Interviewer: What is the target, and where is the site?

Designer: It is a GntR family transcriptional regulator from Bryobacterales, possibly just one domain. The site spans helices and neighbouring loops, with both hydrophobic and polar side chains.

Interviewer: The target sequence is: MSAQAKPGKDSVLRARSFREELVIYLQQDIITGVSQPGQRIVERELIARFGVSSIPVREALQDLESRGLLTRKLNHGYTVVQLTYEDAQRICELRRLLEPKVVQWAAERITGEEIEGLERQLEQFDETVRGGDMAAFFHADLLFHRLIWQASGNPYAAKALESSMGPLFAAGLARNERDTKAEKAAAIDRPAEVEKHRRMMRAIKAGDGERAARELLEIAAGFERQFQRDE

The starting design, a 77-residue minibinder, is: DEVAELERRLAARQASLRRQIAAVEAQIQAYEDAGEGSEDNEPYVRLRNRAGLLKMKLERSEVLGARRLRSLRRRAA

Modelled complex:
């Protein structure tokens, strides 16, 4: 009768090593544009500036590379991933094929504790609407999706999405900021976007994977419009 | 108003981070004063890493907070 908690996910959320905290921190810098696409990330500068030890910094940078957020080039160290228009299109194609299935799997097996985590993240996402800070909006959106991937029970699919969607969201923010600065941006209806995610959340809570996948596809289609070519 | 509320929340968070940094740095200094500030001393290294992470959090709060305030002020104008 006893239901066993899944200690791995709970343990990761409650007990983080310094390396894990550093990964989360640097990832946020990349996703929010504090570290811009194409910017060099120099291990020695991080160590010197913050007085931190070298091994966990090196391991954090390697982890960010495995997540697709950094690339390592011969004799250049690490740089923040910079996607072409075509790269973004290819990632969007992958998203449409894989993420609906991952969302379905999550709806079929998500635990009550994982649902509570999603609810907290959705509240944080909703809070970003009021601040006018598009970087926080994009970051909270990505974090919400990541929790769903982690709830899917397929760590291989989750890793595939992790390595492609972080860069995609960073590229989407960069595109939005460029268009806003040029006063050419189509306004993102942020309350409507949060409501789409709330509908997906409700489908997941109900165990309705097909509905959750349909809601995901509408969210994805809206996001993809940021990468359509101007004519 | 929204600008004033955000300013207060940022100031409170940054003040809290600065207090935490100062407390950790005092502990680091105690190890160094005792001649125990070695890279082989795991408690000392953990304190250094904690101080570093707090400093990163403070810098991010300052950078992102300034961006958010600029955005809100433009909307209010």
């Amino acid at each position: 009768m006893s239901a066993q908690a899944k200690p791995g996910k709970d343990s990761v959320l409650r007990a983080r090593s310094f390396r894990e905290e550093l990964v989360i921190y640097l990832q946020q810098d990349i996703i929010t544009g504090v570290s811009q696409p194409g910017q060099r990330i120099v291990e020695r500068e991080l160590i010197a500036r913050f007085g931190v030890s070298s091994i966990p910094v090196r391991e954090a940078l390697q982890d960010l590379e495995s997540r697709g957020l950094l690339t390592r080039k011969l004799n250049h160290g690490y740089t923040v991933v910079q996607l072409t228009y075509e790269d973004a299109q290819r990632i969007c194609e992958l998203r449409r094929l894989l993420e609906p299935k991952v969302v379905q799997w999550a709806a079929e097996r998500i635990t009550g504790e994982e649902i509570e985590g999603l609810e907290r993240q959705l509240e944080q996402f909703d809070e970003t609407v009021r601040g006018g800070d598009m970087a926080a909006f994009f970051h909270a959106d990505l974090l919400f999706h990541r929790l769903i991937w982690q709830a899917s029970g397929n760590p291989y699919a989750a890793k595939a999405l992790e390595s492609s969607m972080g860069p995609l969201f960073a590229a989407g923010l960069a595109r939005n900021e460029r268009d806003t600065k040029a006063e050419k941006a189509a306004a993102i209806d942020r309350p409507a976007e949060v409501e789409k995610h709330r509908r997906m959340m409700r489908a997941i809570k109900a165990g309705d994977g097909e509905r959750a996948a349909r809601e995901l596809l509408e969210i994805a289609a809206g996001f993809e419009r940021q990468f359509q070519r101007d004519e | 108003d929204e600008v004033a509320e955000l300013e207060r929340r940022l100031a409170a968070r940054q003040a809290s981070l600065r207090r935490q940094i100062a407390a950790v740095e005092a502990q680091i200094q105690a190890y160094e004063d005792a001649g125990e500030g070695s890279e082989d001393n795991e408690p000392y290294v953990r304190l250094r890493n904690r101080a570093g992470l707090l400093k990163m959090k403070l810098e991010r709060s300052e950078v992102l907070g300034a961006r958010r305030l600029r955005s809100l002020r433009r909307r209010a104008a």

How do they meet?

Designer: The binder's second helix lies across the target's Phe18, Tyr25, Val34 and Phe50. All structures and binding effects here are computed, not measured, and may be mistaken.

Interviewer: What does Asn49→Glu do in the binder?

Designer: Predicted affinity rises, and this design becomes the current lead. Asn49 packs against the target's Phe18 and hydrogen-bonds to its Ser53. Glutamate keeps only the packing, while the binder's Met56 also reaches Phe18. The hydrogen bonds appear dispensable, though the contacts don't fully explain the gain.

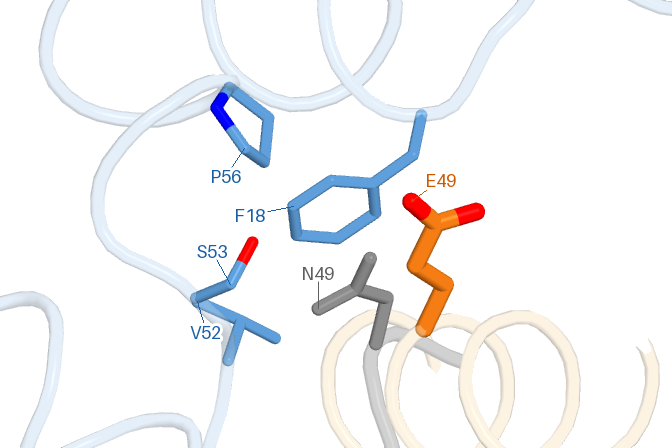
Asn49→Glu near the target's Phe18 and Ser53, with the old side chain gray, the new one orange and target residues blue. In every panel, a dashed line is a polar contact in that particular model; only those that persist from model to model count as bonds in the text.

Interviewer: And Glu59→Trp, further along that helix?

Designer: It is predicted to bind more weakly, so Glu59 stays. Glutamate forms a salt bridge with the target's Arg49, hydrogen-bonds to Tyr25 and rests on Phe50, albeit near the like-charged Asp29. Tryptophan contacts only Arg49, and the binder's Arg60 stops packing on target Gln28. The large ring may fit poorly here.

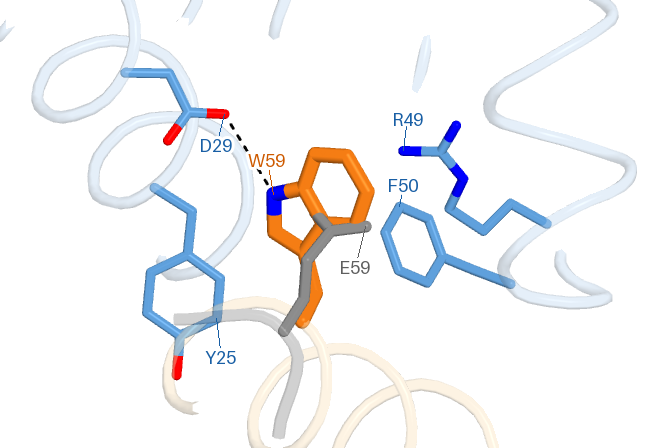
Glu59→Trp with the target's Tyr25, Asp29, Arg49 and Phe50.

Interviewer: What about Glu39→Arg + Glu49→Ala + Lys55→Arg + Met56→Gln?

Designer: Predicted affinity falls sharply, and the set is dropped. No reliable pose emerges. In the current lead, Met56 nestles among the target's Phe18, Leu22, Tyr25 and Phe50, while Glu49 and Lys55 flank that cluster. Disturbing it is a plausible cause, but the four mutations can't be separated here.

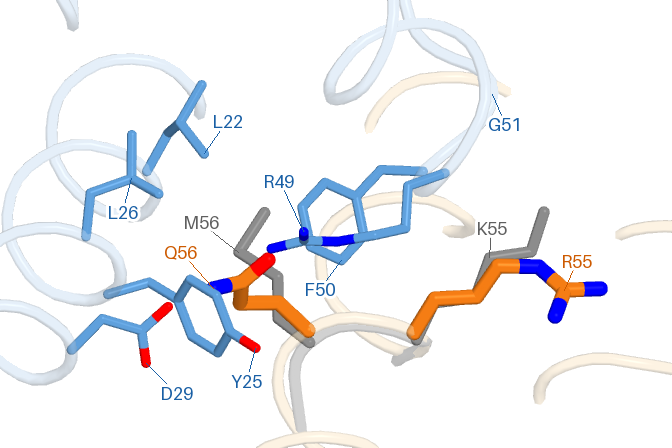
Met56→Gln and Lys55→Arg, overlaid on the earlier pose, near the target's Leu22, Tyr25 and Phe50.

Interviewer: How does Glu39→Ser + Gly52→Leu + Lys55→Arg + Glu59→Met fare?

Designer: It is predicted to be very damaging, leaving the current lead in place. The binding arrangement is uncertain. Gly52 lies close to the target's Phe18 and Phe50, so leucine might crowd them, but Lys55 and Glu59, both Phe50 contacts, change too.

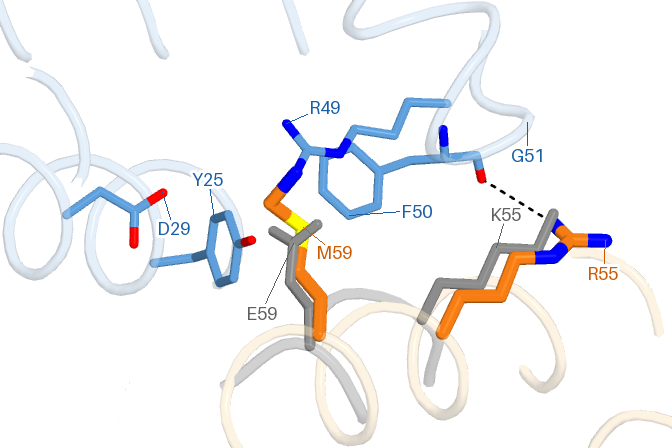
Glu59→Met and Lys55→Arg near the target's Tyr25, Arg49 and Phe50.

Interviewer: And Leu53→Ile + Leu64→Tyr?

Designer: This design is predicted to bind more tightly and becomes the current lead. Ile53 packs against the target's Phe18 and Glu21, as leucine does. Leu64 only grazes target Gln28 and Val34, whereas tyrosine packs on both and on Thr32, with hydrogen bonds to Asp29, Thr32 and nearby backbone. A ring tipped with a hydroxyl suits this partly polar patch and is the likelier contributor, though neither mutation is isolated.

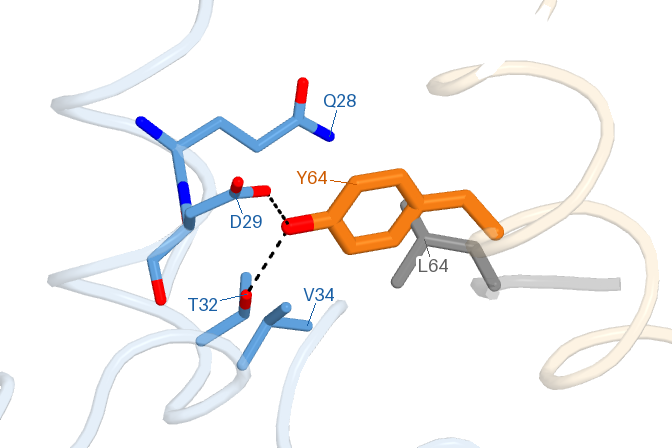
Leu64→Tyr with the target's Gln28, Asp29, Thr32 and Val34.

Interviewer: What happens with Met56→Gln alone?

Designer: Predicted affinity falls steeply, so methionine stays. Met56 now touches the target's Phe18, Glu21, Leu22, Tyr25 and Phe50; with glutamine, no dependable pose is found. The side chains are similar in size, but burying an amide among mostly hydrophobic neighbours probably costs hydrogen bonds to water. This mutation could by itself account for the loss in the earlier design containing it.

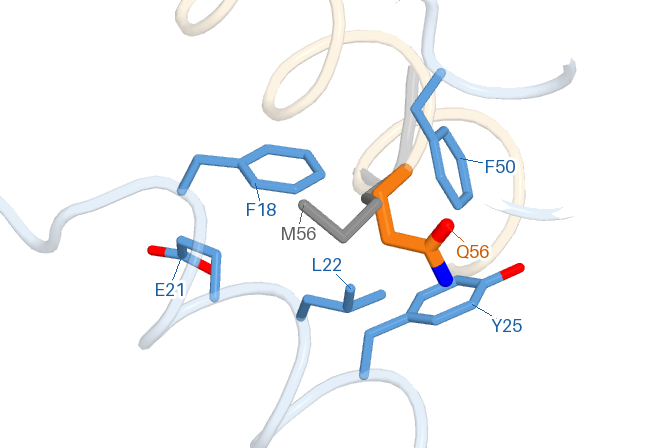
Met56→Gln, overlaid on the earlier pose, among the target's Phe18, Leu22, Tyr25 and Phe50.

Interviewer: What about Lys55→Glu + Tyr64→His?

Designer: Weaker binding is predicted, and neither is kept. Glu55 still packs against the target's Phe50, though the binder's Glu59 no longer does. His64 retains target Gln28 and Thr32 as partners but loses Asp29 and Val34. Its shorter reach may matter, as may the charge reversal at position 55.

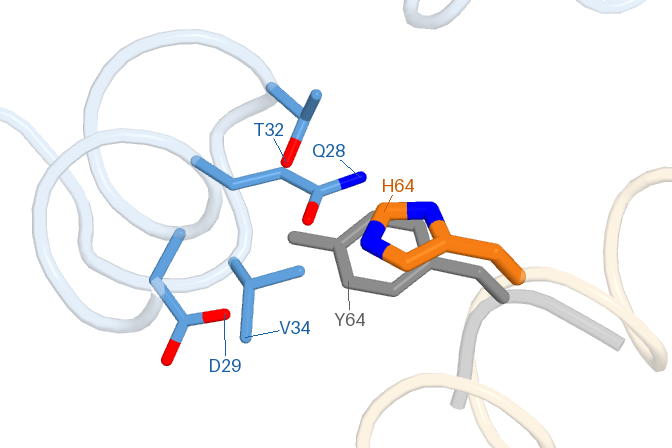
Tyr64→His with the target's Gln28, Asp29, Thr32 and Val34.

Interviewer: And Arg68→Leu + Arg75→Asn?

Designer: The pair is predicted to be tolerated, with essentially no change, and the current lead stands. Position 68 has no lasting target contact either way. Arg75 hydrogen-bonds to the backbone of the target's Arg130, while asparagine just brushes Gly131. That peripheral bond seems to add little.

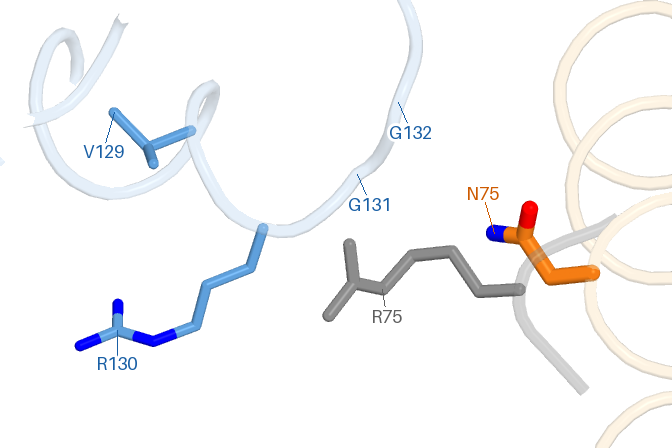
Arg75→Asn near the target's Arg130 and Gly131.

Interviewer: How does Ile53→Leu + Lys57→Tyr + Glu59→Arg + Arg67→Tyr do?

Designer: It is predicted to bind much more weakly and is discarded. Leu53 preserves its packing, and Tyr57 hardly reaches the target's Glu21. Arg59 loses target Phe50 and puts positive charge beside Arg49, which probably repels it. Tyr67 trades a hydrogen bond to the target's Thr32 backbone for packing on Val34, and may share the blame.

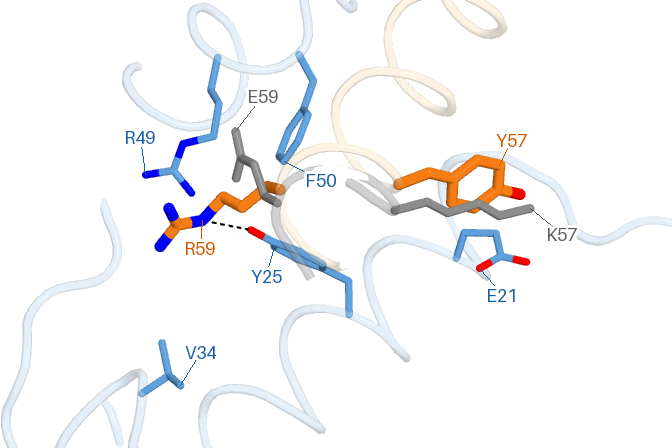
Glu59→Arg and Lys57→Tyr near the target's Glu21, Tyr25 and Arg49.

Interviewer: What about Gln14→Asn + Glu49→His + Glu59→His + Tyr64→Leu?

Designer: A large fall in affinity is predicted, so none carries forward. Position 14 makes no stable target contact, and His49 still rests on the target's Phe18. But His59 only skims target Tyr25 and Arg49, and Leu64 gives up tyrosine's hydrogen bonds and most of its packing. A new salt bridge from binder Arg67 to target Glu177 apparently cannot compensate.

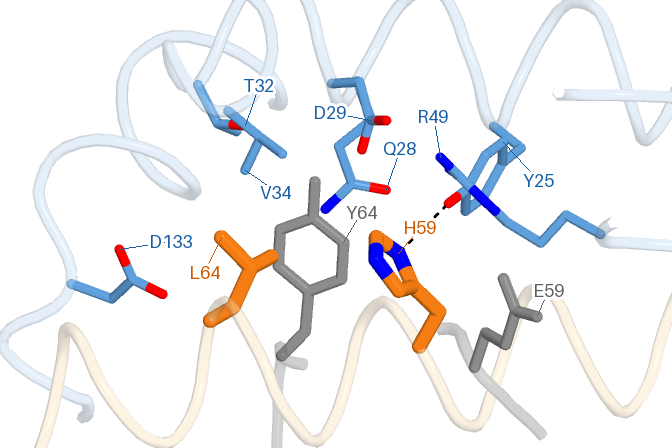
Tyr64→Leu and Glu59→His near the target's Tyr25, Asp29, Thr32 and Arg49.

Interviewer: And Arg48→Lys + Gly52→Arg + Glu59→Gln + Arg75→Phe?

Designer: This is predicted to be strongly damaging, and the current lead holds. Arg52 adds packing and backbone hydrogen bonds around the target's Gly51, and Phe75 meets its Gly132. However, Lys48 loses arginine's hydrogen bond to the Gly51 backbone, and binder positions 55 and 59 both come off target Phe50. Bulk at position 52 may shift the helix, so new contacts need not mean a better fit.

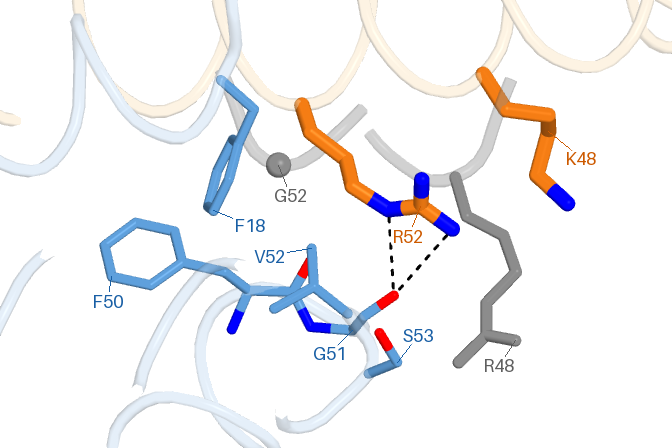
Gly52→Arg and Arg48→Lys near the target's Phe18, Phe50 and Gly51.

Interviewer: What does Arg48→Val + Ile53→Trp do?

Designer: Predicted affinity falls a long way, and both are rejected. Valine's side chain cannot make arginine's hydrogen bond to the target's Gly51. Trp53 keeps target Glu21 but loses Phe18, perhaps being too bulky to settle where isoleucine does. Either loss could be responsible.

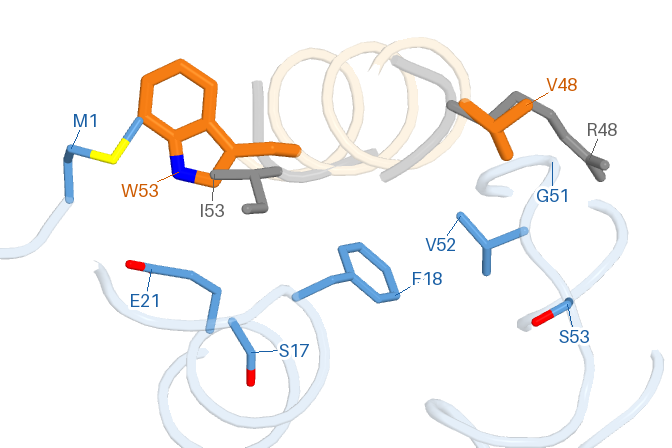
Ile53→Trp and Arg48→Val near the target's Phe18, Glu21 and Gly51.

Interviewer: And Arg48→Lys + Gly52→Asp + Ile53→Val + Tyr64→His?

Designer: Far weaker binding is predicted, so the current lead is unchanged. Without a trustworthy pose, the new contacts are unknown. Aspartate would bring charge near the target's Phe18 and Phe50, while the other mutations shorten side chains that contact its Gly51, Phe18 and Asp29.

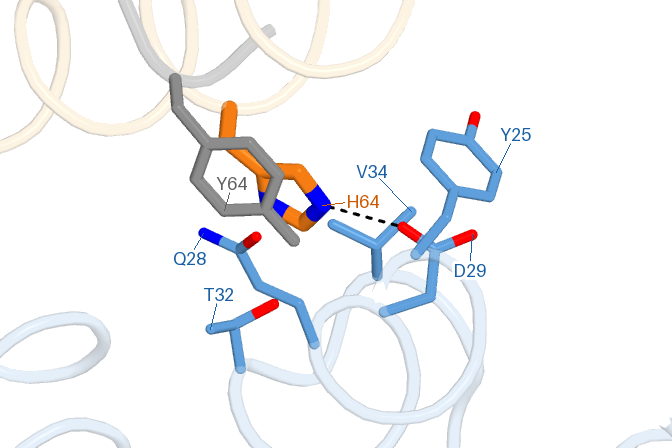
Tyr64→His near the target's Gln28, Asp29 and Thr32.

Interviewer: What about Lys57→His + Glu59→Leu + Arg60→Gln + Ser71→Ala?

Designer: The combination is predicted to be advantageous and becomes the current lead. His57 hydrogen-bonds to the target's Glu21, where lysine has no consistent contact. Leu59 swaps glutamate's hydrogen bond to target Tyr25 for packing, keeping Arg49 and Phe50, which suggests that shape matters more there than negative charge. Gln60 goes from packing on target Gln28 to hydrogen-bonding with it, and also leans on Tyr25. Ala71 exchanges a backbone hydrogen bond to target Gly131 for packing on Gly132 and Asp133. No single mutation can take the credit.

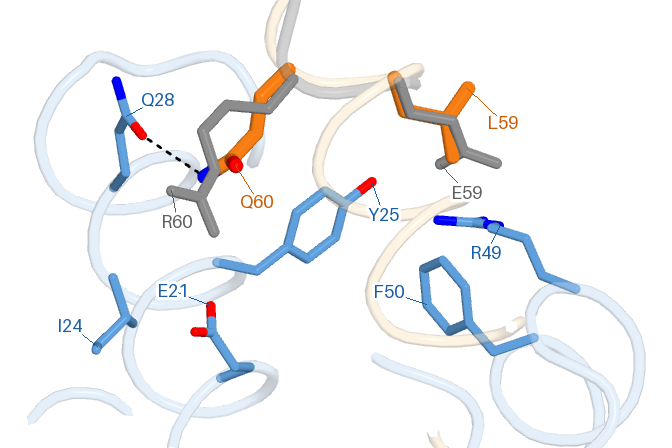
Glu59→Leu and Arg60→Gln with the target's Tyr25, Gln28, Arg49 and Phe50.

Interviewer: And Glu39→His, in the binder's loop?

Designer: Predicted affinity stays about level, and Glu39 is retained. Glutamate only grazes the target's Ser53, and histidine makes no persistent contact, so there seems little to gain or lose.

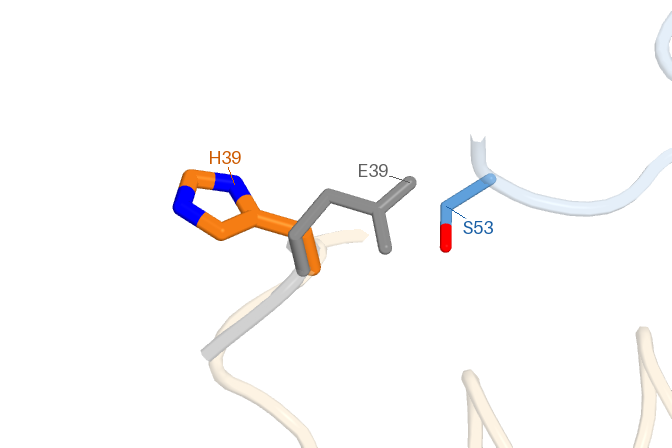
Glu39→His near the target's Ser53.

Interviewer: How does Glu39→Met + Lys55→Arg + Met56→Phe + Leu59→Gln fare?

Designer: It is predicted to bind far more weakly and is set aside. No convincing pose forms. Three mutated residues normally touch the target's Phe50. Phenylalanine is hydrophobic, but its rigid ring may not fit where flexible methionine does; the accompanying mutations leave that unproven.

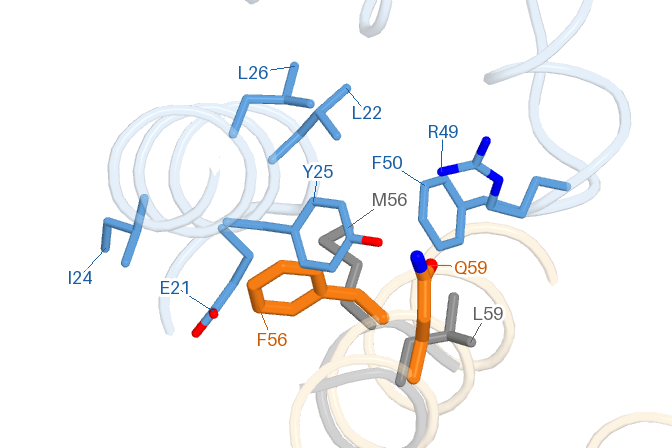
Met56→Phe and Leu59→Gln, overlaid on the earlier pose, near the target's Leu22, Tyr25 and Phe50.

Interviewer: And Met56→Gln + Ala71→His?

Designer: Predicted affinity falls heavily, and the current lead remains. Again the pose is unresolved. Ala71 normally sits against the target's Gly132 and Asp133, but Met56→Gln is already predicted to be very damaging alone, so this says little about histidine.

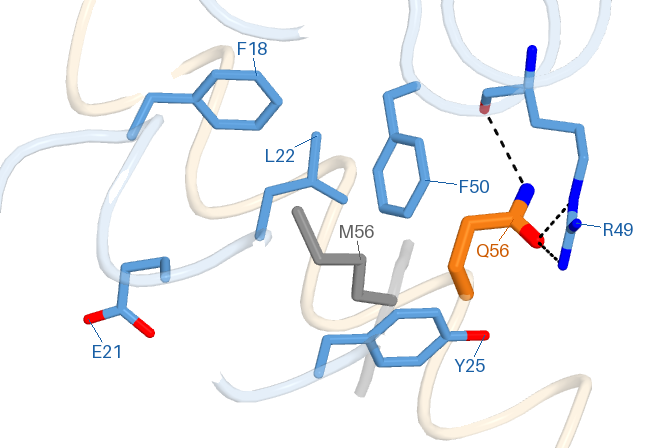
Met56→Gln among the target's Phe18, Leu22, Tyr25 and Phe50.

Interviewer: Which design is best overall?

Designer: The one carrying Asn49→Glu + Leu53→Ile + Lys57→His + Glu59→Leu + Arg60→Gln + Leu64→Tyr + Ser71→Ala. It is predicted to bind far more tightly than the start, with a confidently modelled interface.

Its sequence is: DEVAELERRLAARQASLRRQIAAVEAQIQAYEDAGEGSEDNEPYVRLRERAGILKMHLLQSEVYGARRLRALRRRAA

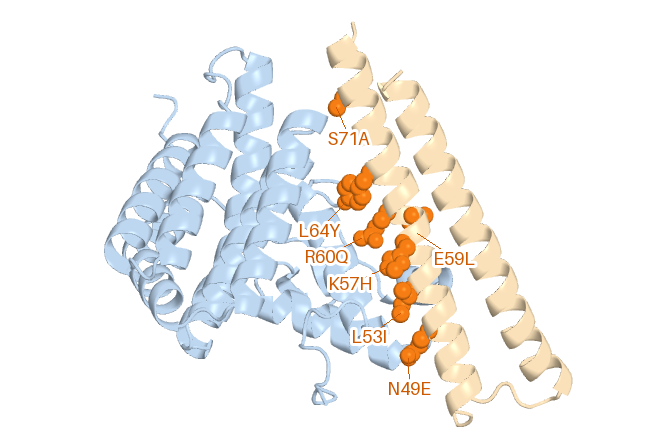
The final complex, with the target pale blue, the binder pale orange and side chains that differ from the start as orange spheres.

Interviewer: So what does this target want from a binder?

Designer: The predictions favor a helix anchored by flexible, hydrophobic methionine at position 56, among the target's Phe18, Leu22, Tyr25 and Phe50. Around it they favor medium-sized aliphatic side chains at 53 and 59, glutamate at 49 against target Phe18, and Lys55 against target Phe50. Tyrosine at 64 supplies both packing and hydrogen bonds near target Asp29 and Thr32. Binder residues Arg48, His57 and Gln60 provide hydrogen bonds to the target's Gly51, Glu21 and Gln28, although their individual worth is untested. Positions 39, 68 and 75 look more forgiving.

The predictions argue most directly against glutamine at 56 and tryptophan at 59. From combined mutations, they also caution against replacing Gly52 or Arg48, adding bulk at 53, shortening Tyr64, or placing positive charge beside the target's Arg49.